# Mutating a nanobody against nucleoid-associated protein FJZ97_02350

The target is nucleoid-associated protein FJZ97_02350 from a Chloroflexota bacterium.

Target sequence: MLSQVQRMQAELAQAQADLADQTIEASAGGGAVKVVMTGTQECRSITIDPGLLQSGDTGMVQDLVLLAVNQAIRDSQLLAARRLGPLTGGLAP

Starting nanobody, numbered sequentially along the chain: QVQLQESGGGLVQPGGSLRLSCAASGTTDSLLVAGWYRQAPGKERELVASIGLRGDTKYAESVEGRFTISRDNVKNTLYLQMNSLKPEDTAMYYCRDYVFDSWGQGTQVTVSS

Predicted starting complex, target first:
Amino acid sequence: MLSQVQRMQAELAQAQADLADQTIEASAGGGAVKVVMTGTQECRSITIDPGLLQSGDTGMVQDLVLLAVNQAIRDSQLLAARRLGPLTGGLAP
Amino acid sequence: QVQLQESGGGLVQPGGSLRLSCAASGTTDSLLVAGWYRQAPGKERELVASIGLRGDTKYAESVEGRFTISRDNVKNTLYLQMNSLKPEDTAMYYCRDYVFDSWGQGTQVTVSS
């Protein structure tokens, strides 16, 4: 009983540490905007193609960044669900 | 990914009207940031109108007041209502989805007397 709890706590801690170092990349505008985010939803970078900025359409840039960030959040949530699902949904005595 | 199909082009007299449609398939989240472009023979493709996430619109100066862009999110369809058409509006019109950076095959608009 106690050793099973300690093993689960160690596995969850390792999963969280793994997720903090795992990343996903979301994009919009055919790659003109790219967002890299960790499995713990830390945004590591946002890359905007200079050609997009030169267009002078700040509204379009803002829309594409918003879409890419929100997609990155969804992808980060999926990554976390896949890593944590076996540990939380498959809890063994 | 996203497949875009334009329709509604044709031959029309000066002063006439046409309504272009662009149907998106392959996903339900297409055309969230979108626009219409046109390319006349021997010319570069130019932006005609665009619409953003919040429904904000932009128009080329040459069509402002005559053209209206709109979007139906339920039908995944982008529209361009073209009124008071002029011979200089003659071009191949293309639909663009900025999110996936996808283009349709185009629909021809010809304005001649």

All structures and binding outcomes here are computed rather than measured.

## Trial 1: K58Y

K58, in the binder's CDR2, forms a salt bridge with target D57. As long as K58Y is included, this binder is predicted to underperform the starting design, which remains the baseline. The variant has no reliable docked position. Losing the charge pair is a plausible cost, since tyrosine is neutral.

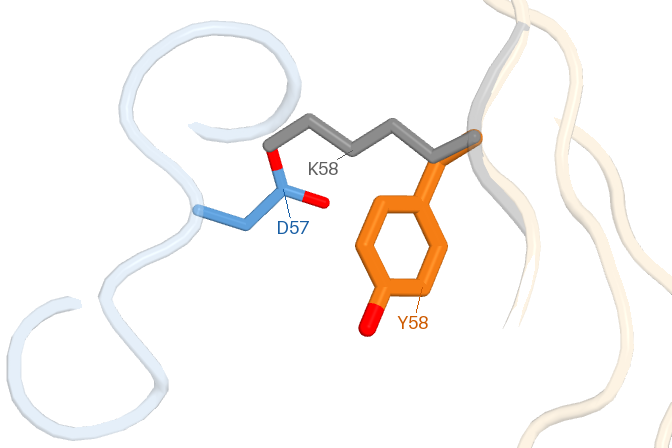
K58Y overlaid on the earlier pose near target D57, with the old side chain gray, the new one orange and the target blue. Each close-up shows one of several predicted models, with close polar atoms joined by dashes; the description keeps to bonds found in a majority of the models.

## Trial 2: G52A

G52A adds a methyl group where CDR2 grazes target D63. With this mutation, the binder likely ranks below the baseline in predicted binding, so glycine stays. The pose is uncertain. There may be little room for a side chain here, or the loop may need glycine's backbone freedom.

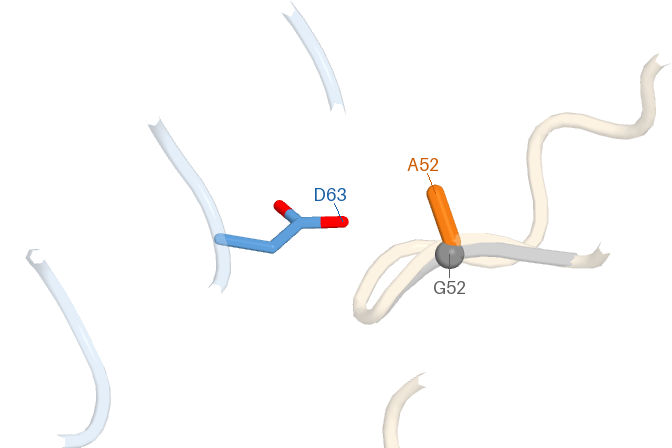
G52A overlaid on the earlier pose, beside target D63.

## Trial 3: V99Y

V99, in CDR3, makes a backbone-to-backbone hydrogen bond with target G29. What V99Y does is boost predicted binding, and it becomes the baseline. Y99 keeps the bond and packs against target A28 and L67, while binder V33 gains contact with target M60. The ring probably helps by spanning nonpolar surface between a strand and a helix that valine leaves uncovered.

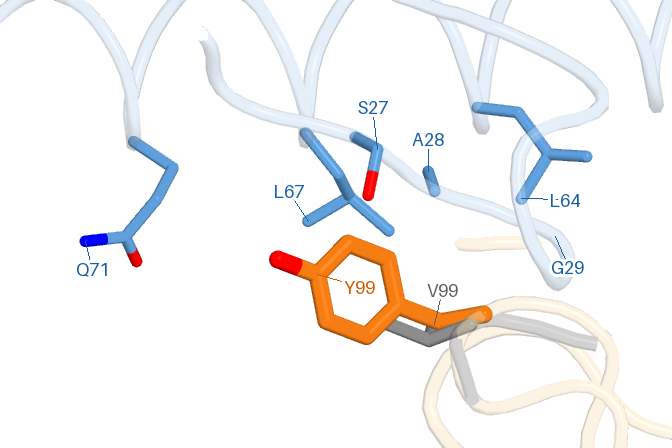
V99Y among target A28, G29, L64 and L67.

## Trial 4: Y99S and D101L

Y99S removes the ring lying against target A28 and L67, and D101L replaces a CDR3 aspartate resting on target G29 and G30. As long as both are included, the binder is expected to fall far short of the baseline. No dependable pose emerges. Lost ring packing may contribute, but the two effects cannot be separated.

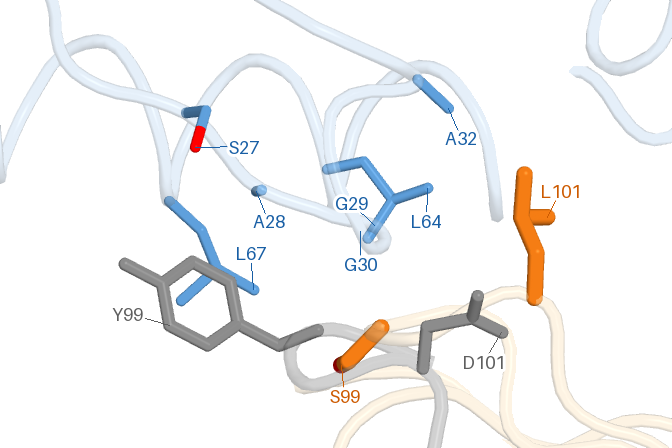
Y99S and D101L near target A28, G29, G30 and L67.

## Trial 5: K58Y

K58Y again removes the salt bridge to target D57, now in a binder carrying Y99. With it, the design likely ranks below the baseline in modelled binding, and K58 stays. Y58 hydrogen-bonds to the backbone of target S55 and leans on D57. Binder S50 also gains a hydrogen bond to D57, and binder Y98 reaches target L64. These additions apparently do not repay the lost charge pair.

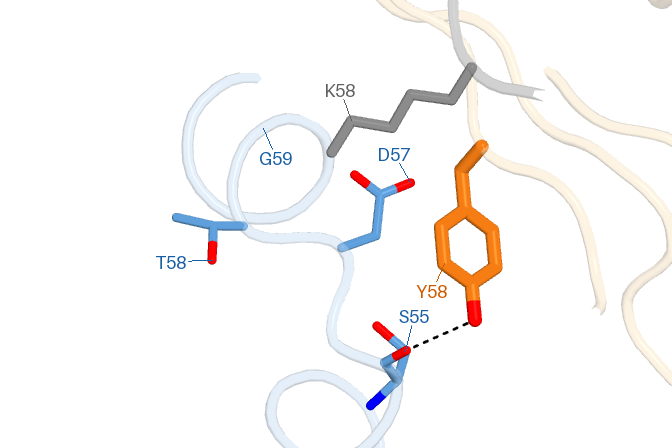
K58Y beside target S55, D57, T58 and G59.

## Trial 6: L53N and Y99A

L53N changes a CDR2 leucine that contacts target D63 and L67, while Y99A strips the ring from target A28 and L67. What the pair does is reduce predicted binding, so neither is kept. N53 retains the backbone hydrogen bond to D63 but packs against target L66 instead. A99 touches only L67, losing the G29 bond, and binder D101 also leaves G29. Binder V33 and Y98 pick up target L67 and L64 respectively, seemingly too little to offset the losses.

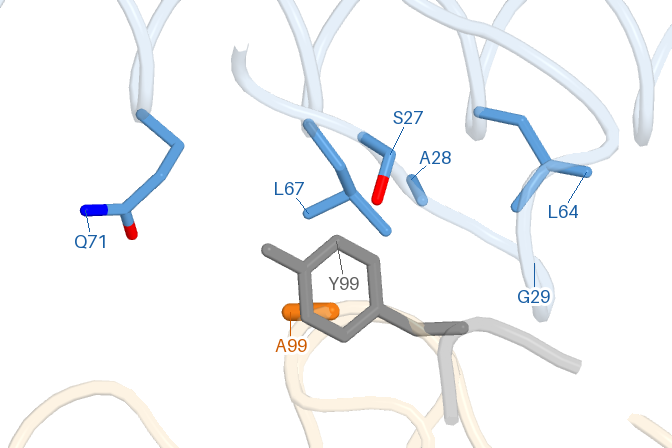
Y99A near target A28, G29 and L67.

## Trial 7: D56S and Y99V

D56S removes a CDR2 negative charge close to target D63, and Y99V swaps the ring on target A28 and L67 for the original valine. As long as it carries both, the binder is predicted to trail the baseline by a wide margin. Its placement is unresolved. Any relief of charge repulsion seems insufficient to cover the lost ring, though the effect of D56S alone is unknown.

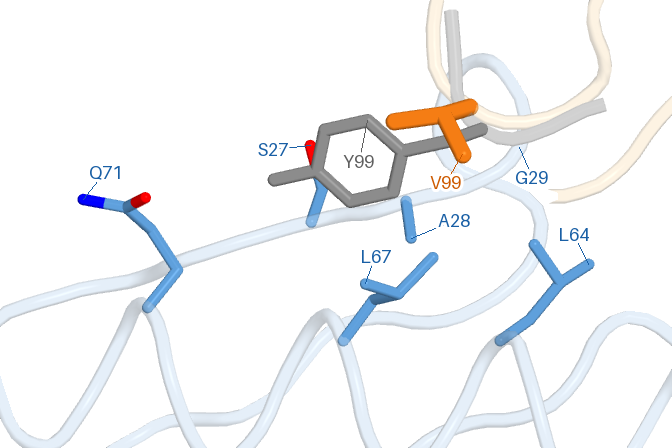
Y99V near target A28, G29 and L67.

## Trial 8: L53Y and Y99W

L53Y enlarges the side chain facing target D63 and L67, and Y99W enlarges the one facing A28 and L67. With both, the binder likely ranks far below the baseline in computed binding. It cannot be placed with confidence. Two larger residues may crowd each other around L67, or either may fit poorly by itself.

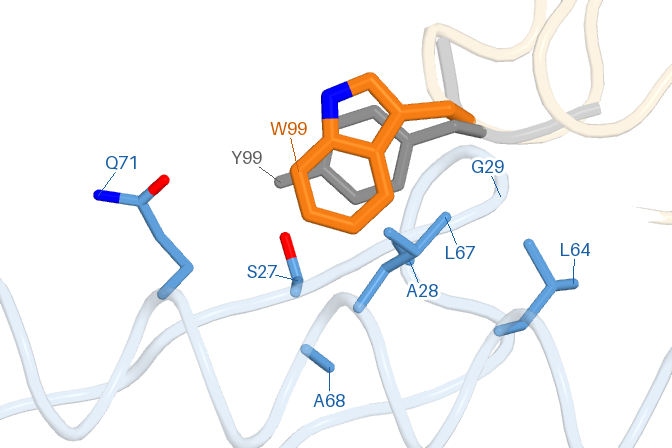
Y99W among target A28, G29, L64, L67 and A68.

## Trial 9: Y98H

Y98, in CDR3, lies against target M60 and shares a backbone hydrogen bond with target G29. What Y98H does is strengthen predicted binding, and it joins Y99 in the baseline. H98 keeps both interactions, while binder V33 loses its contact with M60. The smaller ring may fit more easily, but the contacts do not explain the gain.

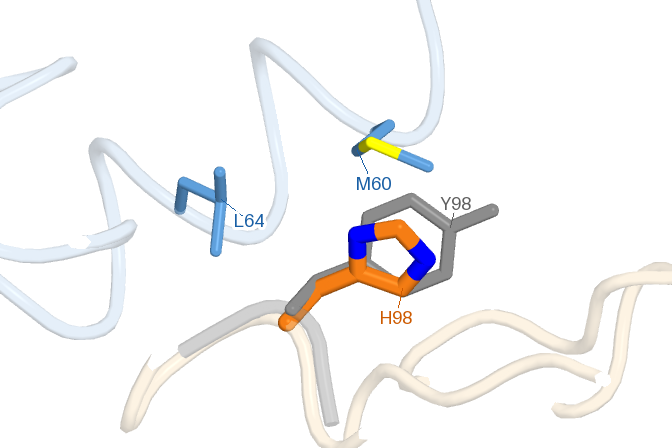
Y98H beside target M60 and L64.

## Trial 10: L53K and H98L

L53K puts a positive charge where leucine meets target D63, L66 and L67, and H98L replaces the ring on target M60. As long as both are present, the binder is expected to underperform the baseline heavily. The new residues keep the same partners and backbone bonds, so contacts offer no explanation. Lysine forms no salt bridge with D63 and may be costly beside the target's leucines, but losing histidine could matter as much.

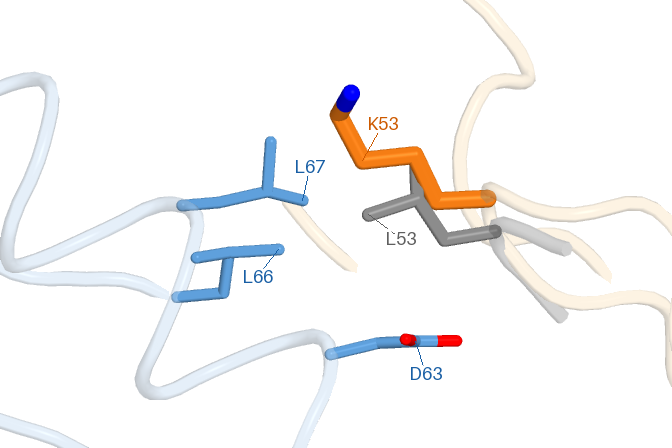
L53K beside target D63, L66 and L67.

## Trial 11: R54M

R54M replaces a CDR2 arginine that only brushes target Q62. With it, the binder likely ranks alongside the baseline in predicted binding, and R54 is retained. M54 makes no lasting contact with the target, which suggests that this position is peripheral.

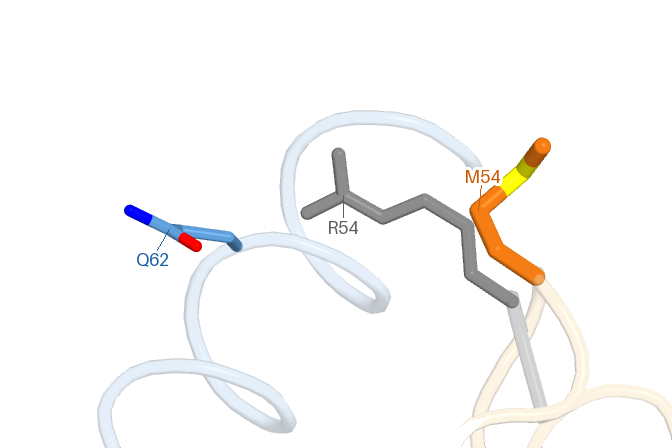
R54M near target Q62.

## Trial 12: V33R

V33, in CDR1, sits against target D63. What V33R does is sharply reduce predicted binding, so valine stays. No trustworthy pose results. Arginine could in principle pair with the aspartate, but it is probably too bulky for a site so close to the target helix and its nonpolar side chains.

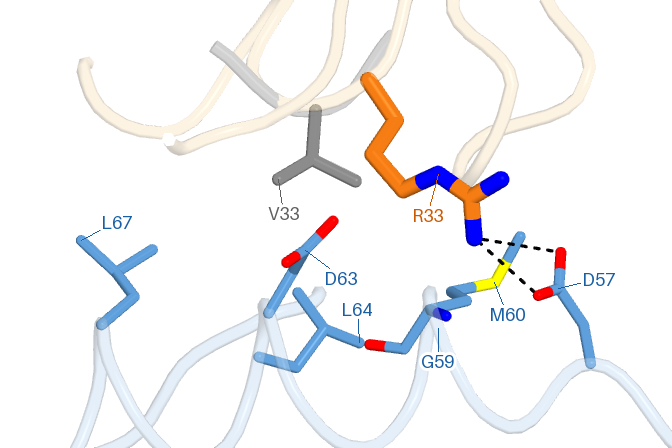
V33R among target D57, M60, D63, L64 and L67.

## Trial 13: L53M

L53M changes the leucine that contacts target D63, L66 and L67 and bonds to D63 through its backbone. As long as this is the only mutation, the binder is predicted to track the baseline closely, and L53 stays. Methionine preserves all these interactions, presumably because it is nonpolar, flexible and similar in volume.

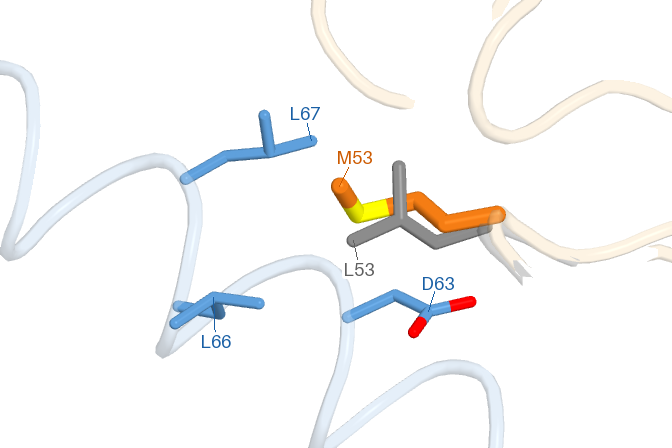
L53M beside target D63, L66 and L67.

## Trial 14: S50N and K58Y

S50N lengthens a CDR2 serine with no persistent target contact, and K58Y replaces a lysine that now only skims target D57. With both, the binder likely ranks above the baseline in predicted binding, and both are carried forward.

N50 hydrogen-bonds to D57, while Y58 bonds to the backbone of target S55 and lies along G56 and D57. Binder V33 regains target M60, and binder H98 reaches target L64. Unlike in trials 1 and 5, there is no salt bridge to lose, which may make tyrosine affordable while asparagine gives D57 a polar partner. Neither mutation is tested alone on this baseline, so the credit belongs to the pair.

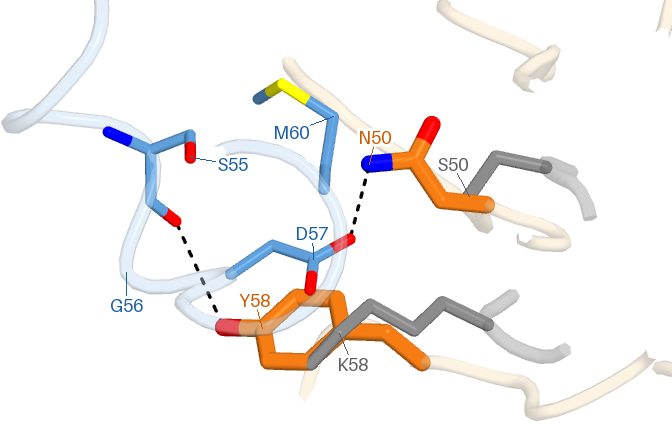
S50N and K58Y near target S55, G56, D57 and M60.

## Trial 15: Y58H and Y99I

Y58H shortens the side chain lying along target S55 to D57, and Y99I removes the ring covering target A28, L64 and L67. What they do together is weaken predicted binding, so both tyrosines stay. H58 touches only D57. I99 keeps the G29 backbone bond but packs only against L67. Binder V33 loses target L64, and binder D101 loses target G29 and G30. Thinner coverage of both patches is the likely cause.

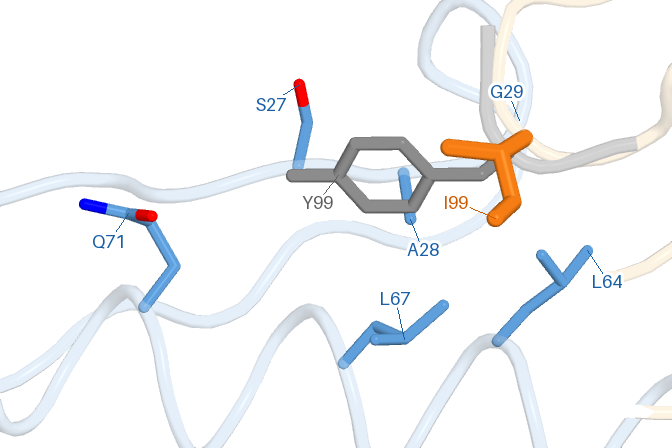
Y99I near target A28, G29, L64 and L67.

## Trial 16: L53F

L53F puts an aromatic ring where leucine rests on target D63 and L67. As long as it is included, the binder is expected to lag far behind the baseline. It has no reliable pose. Since methionine is tolerated, the trouble is probably the ring's rigid bulk, which may also have affected L53Y in trial 8.

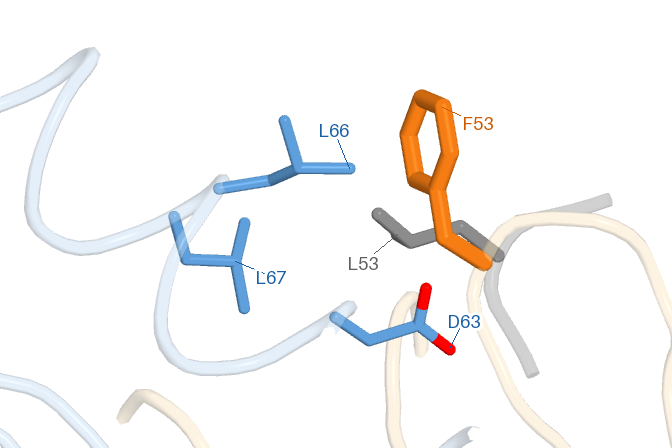
L53F beside target D63, L66 and L67.

## Trial 17: D101H

D101H replaces the CDR3 aspartate lying against target G29 and G30. With it, the binder likely ranks below the baseline in modelled binding, and D101 stays. H101 touches the same glycines, leaving the drop unexplained by contacts. Aspartate's size or charge may help CDR3 hold its shape.

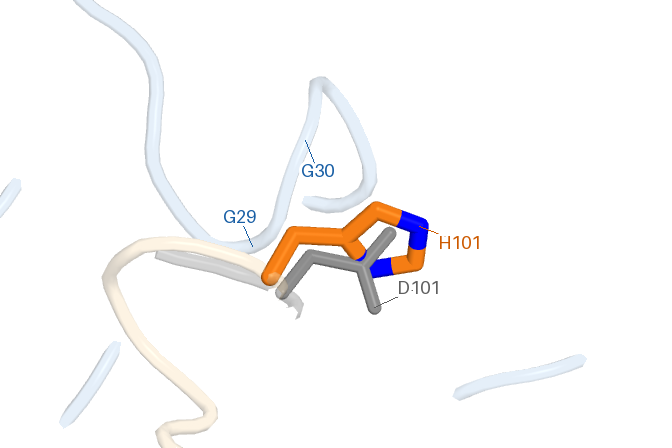
D101H beside target G29 and G30.

## The final design and what the target favors

The best design comes from trial 14 and carries S50N, K58Y, Y98H and V99Y. It is predicted to bind far better than the start, with moderate confidence in the modelled interface.

Final sequence: QVQLQESGGGLVQPGGSLRLSCAASGTTDSLLVAGWYRQAPGKERELVANIGLRGDTYYAESVEGRFTISRDNVKNTLYLQMNSLKPEDTAMYYCRDHYFDSWGQGTQVTVSS

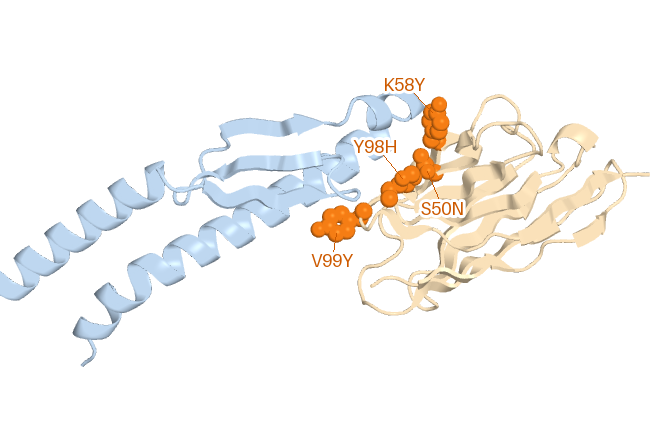
The final complex, with the target pale blue, the binder pale orange and side chains that differ from the start as orange spheres.

The predictions favor a binder that covers the target's helical face at M60, D63, L64 and L67 while holding the loops beside it. In CDR3, they favor tyrosine at 99, which spans target A28, L64 and L67 and bonds to the G29 backbone. They also prefer histidine to tyrosine at 98, against target M60 and L64, and aspartate to histidine at 101, against target G29 and G30.

Along the helix, the modelled preference is for modest nonpolar side chains: valine at binder position 33, and leucine or methionine at 53. At the target's S55 to D57 stretch, it is for binder N50 and Y58 together, although tyrosine alone loses out where K58 holds a salt bridge. Binder position 54 appears to contribute little.

The predictions argue against arginine at 33, alanine in place of G52 and aromatic rings at 53. Every variant that gives up Y99 also fares worse, though always with a second mutation present.